# Designing a helical minibinder for a peptidase C45 hydrolase domain

How does a helical binder grip a surface that mixes greasy side chains, charges and exposed loop backbone? Covering nonpolar groups is generally favorable, but polar groups that lose their water need new partners. That is the problem posed by this site on a peptidase C45 hydrolase domain-containing protein from a candidate-phyla bacterium. All structures and changes in binding described here come from computation, not from experiment.

Target sequence: MYSKKHLPYYEIEGTHSVVGEFIGKTFRAQIQEAISKRKKTIENYESYLPKSHECLEITKKYFPNLILETESTAKAADVEMIDLFFMSNREVYDPEEVWDANHITNGNNPDHCTVVAGYDNGNLVIGHNEDWSAEVIDELYVLKATIGEVTFIGLQYDVVVLGCSATMNNFGLVQCINDLYQTNKIGIPKYYLARAILEAKTLDEAEHIIRSVPRGSGFNHVLAQNGEIRNIEIAGDAIGVQSALHTPYVHTNHYLTEELKMLEKFHTKSSEERYIRATELLKPNMSIEDIKAILADSENKEYPICREDETIGSAIFNPYESKSYFCYGHPCVGEFVEYKL

Starting binder, 93 residues: KSLEELLLEAAKEQMEDLRNIYKNLAETSDDKEALEKVREALKEVEEAADKVVKAIREGKDYSTESKKYIELSDKVWEKYYEIREALEREKRR

This is the structural model for those sequences.
Amino acid sequence: MYSKKHLPYYEIEGTHSVVGEFIGKTFRAQIQEAISKRKKTIENYESYLPKSHECLEITKKYFPNLILETESTAKAADVEMIDLFFMSNREVYDPEEVWDANHITNGNNPDHCTVVAGYDNGNLVIGHNEDWSAEVIDELYVLKATIGEVTFIGLQYDVVVLGCSATMNNFGLVQCINDLYQTNKIGIPKYYLARAILEAKTLDEAEHIIRSVPRGSGFNHVLAQNGEIRNIEIAGDAIGVQSALHTPYVHTNHYLTEELKMLEKFHTKSSEERYIRATELLKPNMSIEDIKAILADSENKEYPICREDETIGSAIFNPYESKSYFCYGHPCVGEFVEYKL
Amino acid sequence: KSLEELLLEAAKEQMEDLRNIYKNLAETSDDKEALEKVREALKEVEEAADKVVKAIREGKDYSTESKKYIELSDKVWEKYYEIREALEREKRR
């Protein structure tokens, strides 16, 4: 199935508006098609728009430049702003479905990701498998964007706001995202929290962004900078933080912070088994090749780390050397392409 | 809101969610033995949740009871996924 095809790569420099316009022009057809499909597949689509408008207004209050970015994309793609914002606002249309297995189990669950971090002679190396539906593998691309003094590079989907997968910026800050299942509410969409962190200059700034805004829900954010790994888990109004300094680290799709485990709506057996296996493979010293081997691991035939139908992309970051590596498809057969930030 | 207030809200909502997944499984699966196992596991989760709620309301340590609740809840979800995977295999035949 998967070949040695490479992810499409783009570079853009400019304001939030310039970046947004670029995305809207580049992916105009895909954005229009995705919105059309969403309107057809969601029963009573229009009934969700009032809640999404509330989320939009809250997000605009706290992240006006990110909303300007989305507005510029909508204009360039010739779509309505609210319809595009809705694509990144899962909390609104699935408030009961995210935590109800009957509404979220359709066979292609996008919430299955793996993050592994280790140290190669004291230098952090962190890897990320992006698990999603195989049918959207061609929505992935690599973007290197410069806005003001911040340059970031990472895995992106063409129809949602930037930052919801794996990204590194020129301050050496890495963000790798894993889904967690919690009770959703009206507030800033988790996708916009992830987007905002791409422009953070430090781990403390990134954590402050999360703590200081009214959240609709949240991800697990595995953040890393200067050898520190900071796991931030979000469950509504609660936040759990773990730090790992010069210690290898794994995260998948369930809460690790004890206080937050009861706030979890559910998690999958796959999440547990990937966490266990990846943890077993950790070593005190781990090269990029060790990280690749873990991301490619399929020893557990029932719940592998490298998932034949769900792993659609992979990333590895070496912030010390300002290097990133991206793989189209799953890493057991794909080829990592090197980029310098 | 305090973490305890969030936990009380979550316990109530999650108990309702677990009851709903059983209802939906009963509507889609013909495997009566598997469904009975889920129903039994659900009762154990409900009992564990009640103990957590009671401990929180009485201002007592709830850590042991919360660990038991989580363990039992995971078993219900595991049984749920086993049934869903079997249903998916039947659809592919």

The site centers on the target's Glu259 to Glu272, where helical turns flank a loop running from Glu264 to Thr268. The binder faces it with helices 1 and 3. Every substitution is made in the binder, and each design is compared with the incumbent, the best design so far.

## N24T

Q: What happens when helix 1 carries N24T?

A: The substitution is predicted to be tolerated, with no real gain, so the incumbent stays. Binder Asn24 only grazes target Asn102, and threonine makes no lasting contact. The pose shifts, and binder Gln14 trades backbone hydrogen bonds with target Met262 and Leu263 for one with Lys265.

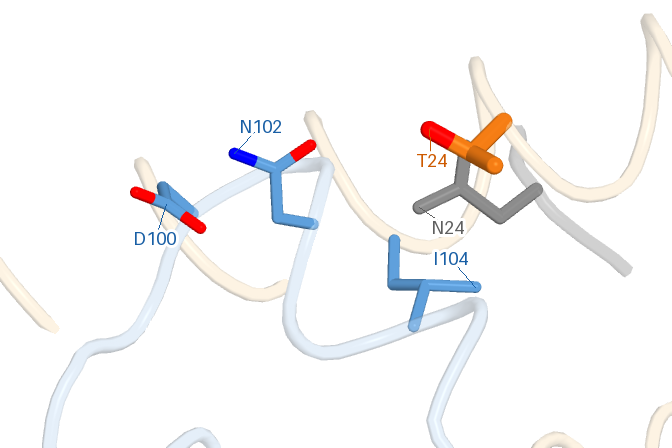
N24T near target Asp100, Asn102 and Ile104, with the old side chain in gray, the new one in orange and target residues in blue. Each close-up shows one of several predicted models, with close polar atoms joined by dashes; the text follows the consensus of the predictions, so the two can differ.

## I70H and D74E

Q: How does the binder fare with I70H and D74E together on helix 3?

A: The calculation disfavors the pair, and neither is kept. Binder Ile70 rests against target Lys261 and Met262, while binder Asp74 brushes target His267. The new design cannot be placed reliably. A polar ring may suit Ile70's greasy contact poorly, but the two effects cannot be separated.

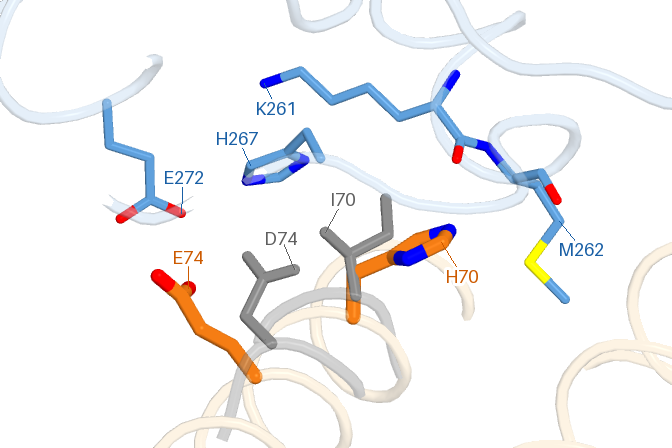
I70H and D74E with target Lys261, Met262, His267 and Glu272.

## R84K

Q: What does R84K, on helix 3, do to the complex?

A: It is predicted to destabilize the complex and is dropped. Binder Arg84 has only a glancing contact with target Thr105, yet with lysine the pose becomes uncertain. The positive charge is preserved, and so faint a contact does not explain the loss.

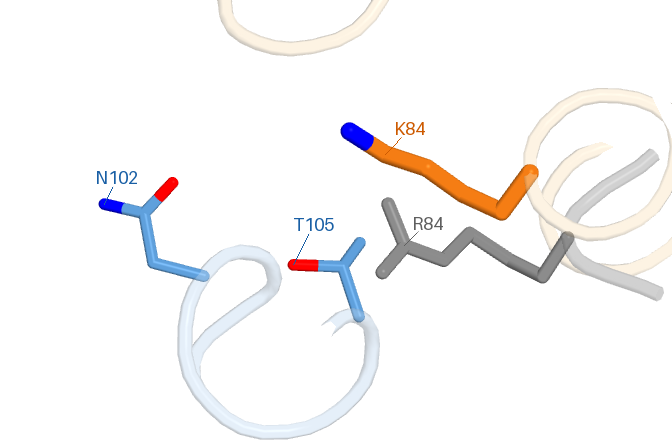
R84K beside target Asn102 and Thr105.

## L7H

Q: What follows from L7H on helix 1?

A: L7H is predicted to stabilize the complex greatly, and this design becomes the incumbent. Binder Leu7 lies against target Met262 and Leu263. Histidine keeps those contacts, adds packing with target Glu259 and hydrogen-bonds to that residue's backbone. Binder Gln14 loses its bond to target Leu263. The ring probably succeeds because it can cover nonpolar surface while offering an NH to a backbone carbonyl, which leucine cannot do.

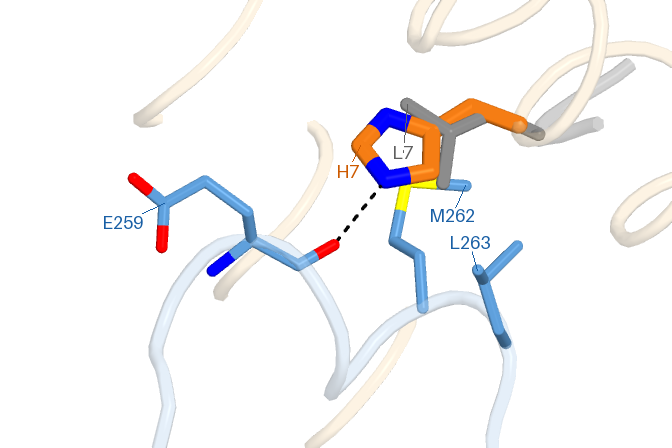
L7H with target Glu259, Met262 and Leu263.

## Q14I and K91E

Q: What is the effect of combining Q14I on helix 1 with K91E on helix 3?

A: The combination is predicted to be highly damaging and is discarded. Binder Gln14 hydrogen-bonds to the backbone of target Met262 and Glu264, whereas binder Lys91 has no consistent partner. No dependable pose emerges for the new design. An isoleucine side chain cannot form hydrogen bonds, making Q14I the likelier cause, though the charge reversal may contribute.

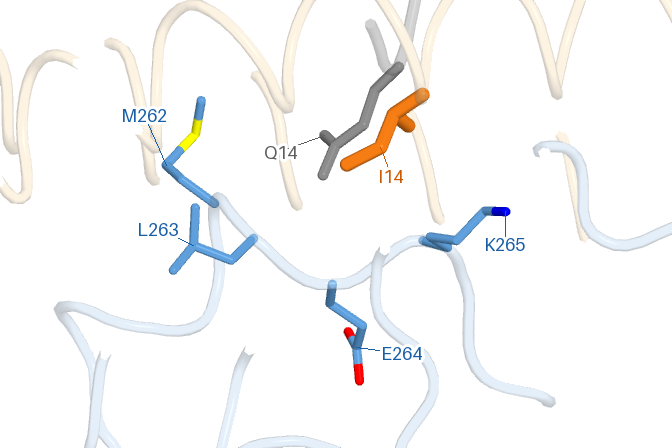
Q14I with target Met262, Leu263, Glu264 and Lys265.

## Y69H

Q: How does the complex respond to Y69H on helix 3?

A: The calculation strongly disfavors it, and the incumbent stands. Binder Tyr69 leans on target Met262, while histidine leaves the binder's placement unresolved. Methionine sits well against broad aromatic faces, and a smaller, more polar ring may cover it less effectively.

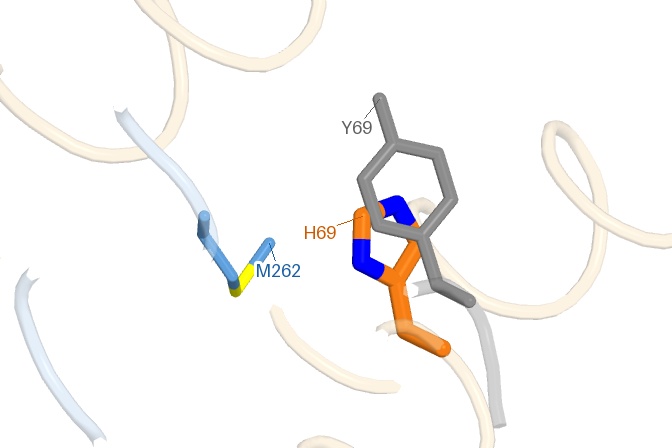
Y69H next to target Met262.

## Y81R

Q: What comes of Y81R on helix 3?

A: Arginine is predicted to be tolerated but brings no advantage, so Tyr81 stays. The tyrosine contacts target Phe266, whereas arginine settles against target Thr105. Binder Asp17 also loses contact with target Trp99. The long side chain may make up for leaving one surface by reaching another.

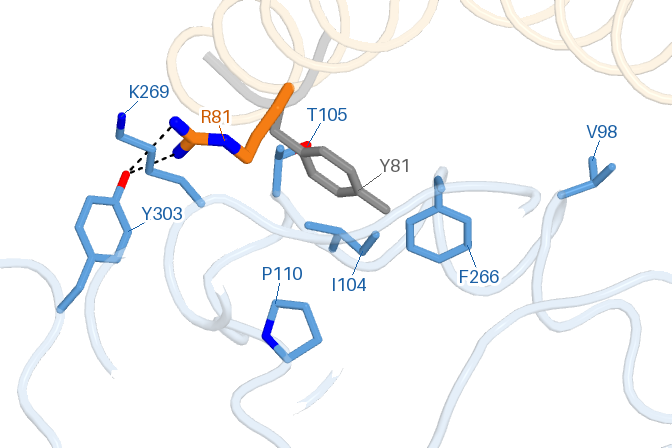
Y81R among target residues including Ile104, Thr105, Pro110 and Phe266.

## K91L

Q: What does K91L do near the end of helix 3?

A: The predicted stability of the complex is essentially unchanged, and the substitution is not adopted. Neither lysine nor leucine engages the target steadily, so the added nonpolar surface apparently has nothing to cover.

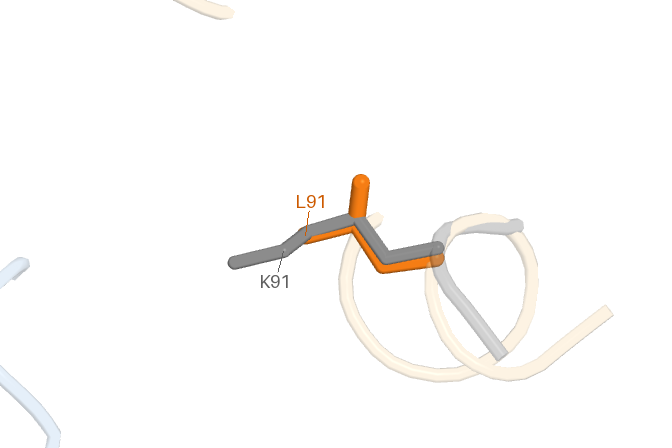
K91L, with the old binder laid onto the new pose and no target residue close enough to be drawn.

## A11Y and R84F

Q: What results from pairing A11Y on helix 1 with R84F on helix 3?

A: Together they are predicted to destabilize the complex severely, and both are rejected. In the incumbent, binder Ala11 just reaches target Met262 and binder Arg84 skims target Ile104. With the two aromatic rings, no trustworthy pose is found. Tyrosine may crowd the interface, or arginine may be needed, as R84K hinted; either substitution could be responsible.

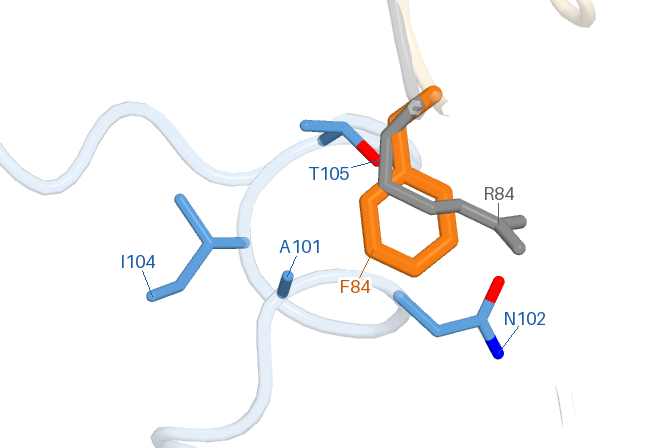
R84F near target Ala101, Asn102, Ile104 and Thr105.

## M15V

Q: How does the design fare with M15V on helix 1?

A: Valine is favored by the calculation and joins His7 in the incumbent. Neither the old nor the new side chain makes steady contact with the target. Next door, binder Gln14 moves its hydrogen bonding from the backbone of target Met262 and Glu264 to that of Lys265. A similar move brought no gain with N24T, so the contacts leave this indirect benefit unexplained.

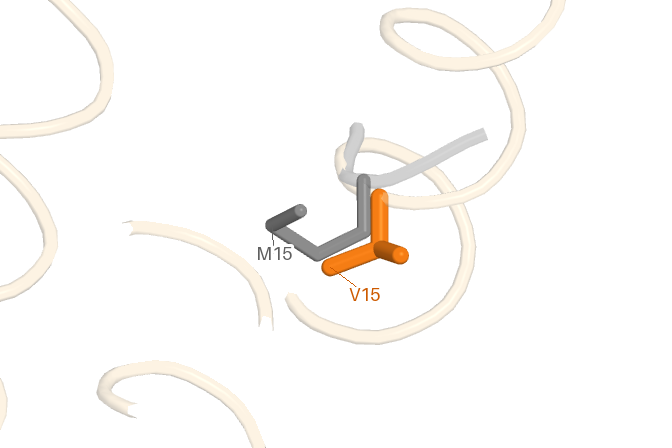
M15V, with no target residue close enough to be drawn.

## I70V

Q: What happens with I70V on helix 3?

A: The smaller side chain is predicted to be tolerated, without improvement, and Ile70 is retained. Valine still meets target Lys261 and Met262. Elsewhere, binder Leu6 gains contact with target Asp237 and Leu263, and binder Gln14 switches from the target's Lys265 backbone to that of Met262. Binder His7 loses packing with target Glu259, as does binder Ser66 with target Met262. These changes seem to balance.

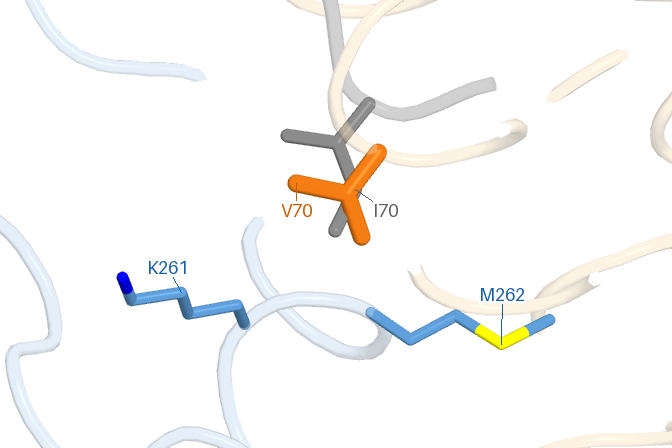
I70V with target Lys261 and Met262.

## Y81Q

Q: What is the effect of Y81Q on helix 3?

A: Glutamine is predicted to be very damaging, so the incumbent holds. Where binder Tyr81 presses on target Phe266, glutamine hardly reaches it. Arginine also gave up that contact but found target Thr105; the shorter glutamine gains no substitute, which may explain the difference.

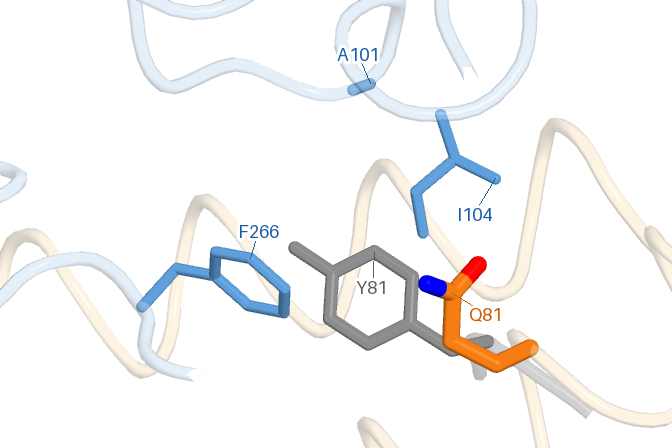
Y81Q with target Ala101, Ile104 and Phe266.

## Y81F

Q: What is the effect of Y81F at the same position?

A: Phenylalanine is predicted to be advantageous and is carried forward. Like tyrosine, it lies against target Phe266. The ring is kept and only the hydroxyl goes, suggesting that a polar tip adds little in this largely nonpolar spot and may cost something to bury.

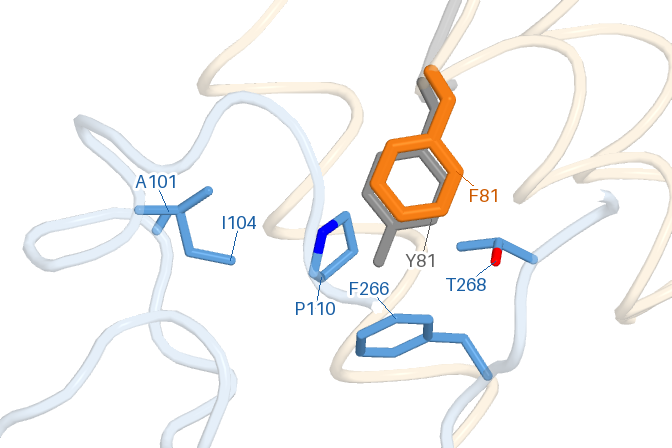
Y81F with target Ala101, Ile104, Pro110, Phe266 and Thr268.

## N24D and S73K

Q: What follows from N24D on helix 1 together with S73K on helix 3?

A: The pair is predicted to stabilize the complex, and both enter the incumbent. Binder position 24 has no steady target contact before or after. Binder Ser73 has none either, but Lys73 is long enough to hydrogen-bond to the backbone of target Glu264. The pose shifts: binder Gln14 returns from the target's Lys265 backbone to that of Met262 and Glu264, and binder Val52 leaves target Met262. Lysine's new bond is a plausible source of the gain, but neither substitution is tested alone.

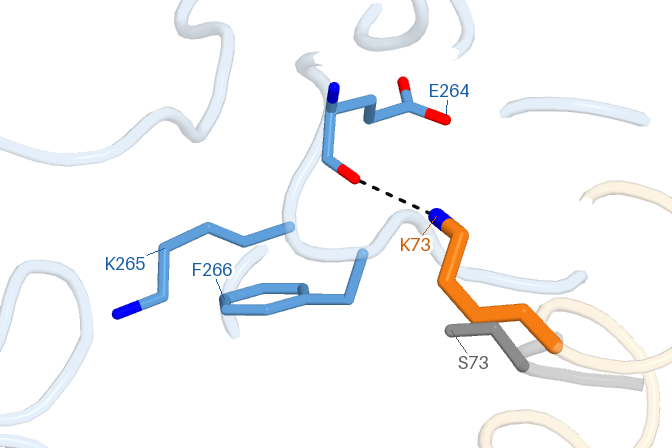
S73K with target Glu264, Lys265 and Phe266.

## The resulting design

The best design carries L7H, M15V, N24D, S73K and Y81F. The calculation favors it over the starting binder by a wide margin and models its interface with confidence.

Final sequence: KSLEELHLEAAKEQVEDLRNIYKDLAETSDDKEALEKVREALKEVEEAADKVVKAIREGKDYSTESKKYIELKDKVWEKYFEIREALEREKRR

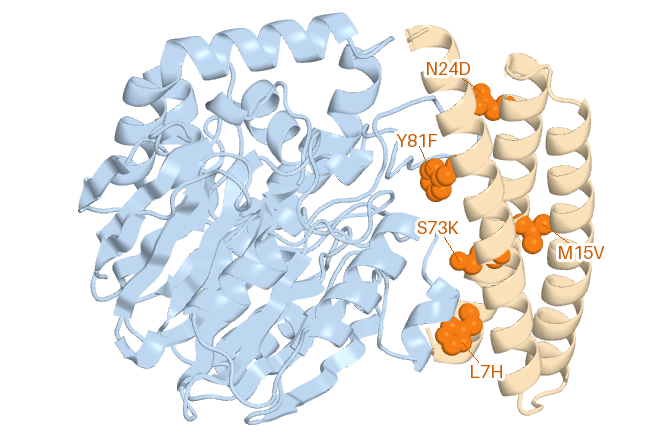
The whole final complex, with the target in pale blue, the binder in pale orange and side chains that differ from the start as orange spheres.

## What this target wants from a binder

The predictions favor nonpolar cover for the target's Met262, Leu263 and Phe266. Around Met262, that means the binder's aromatic Tyr69 and a branched aliphatic residue at 70, either isoleucine or valine. Binder Ala10 meets Leu263. At Phe266, the binder offers Trp77 and a ring at 81, where phenylalanine does best and also contacts target Thr268.

They also favor side chains that hydrogen-bond to the target's backbone: binder His7 to Glu259, Gln14 to Met262 and Glu264, Lys73 to Glu264, and Trp77 to Lys265. His7 has the clearest support. Binder Glu13 bonds to target Thr183 and binder Asp17 forms a salt bridge with target Lys265, though neither is varied. Away from the interface, valine is preferred to methionine at binder position 15.

The calculation argues against histidine at binder position 69, glutamine at 81 and lysine at 84. Isoleucine at 14, histidine at 70 and tyrosine at 11 are suspect, but appear only in pairs. Binder Asp74 remains close to the like charges of target Glu264 and Glu272, a possible repulsion that these designs leave unresolved.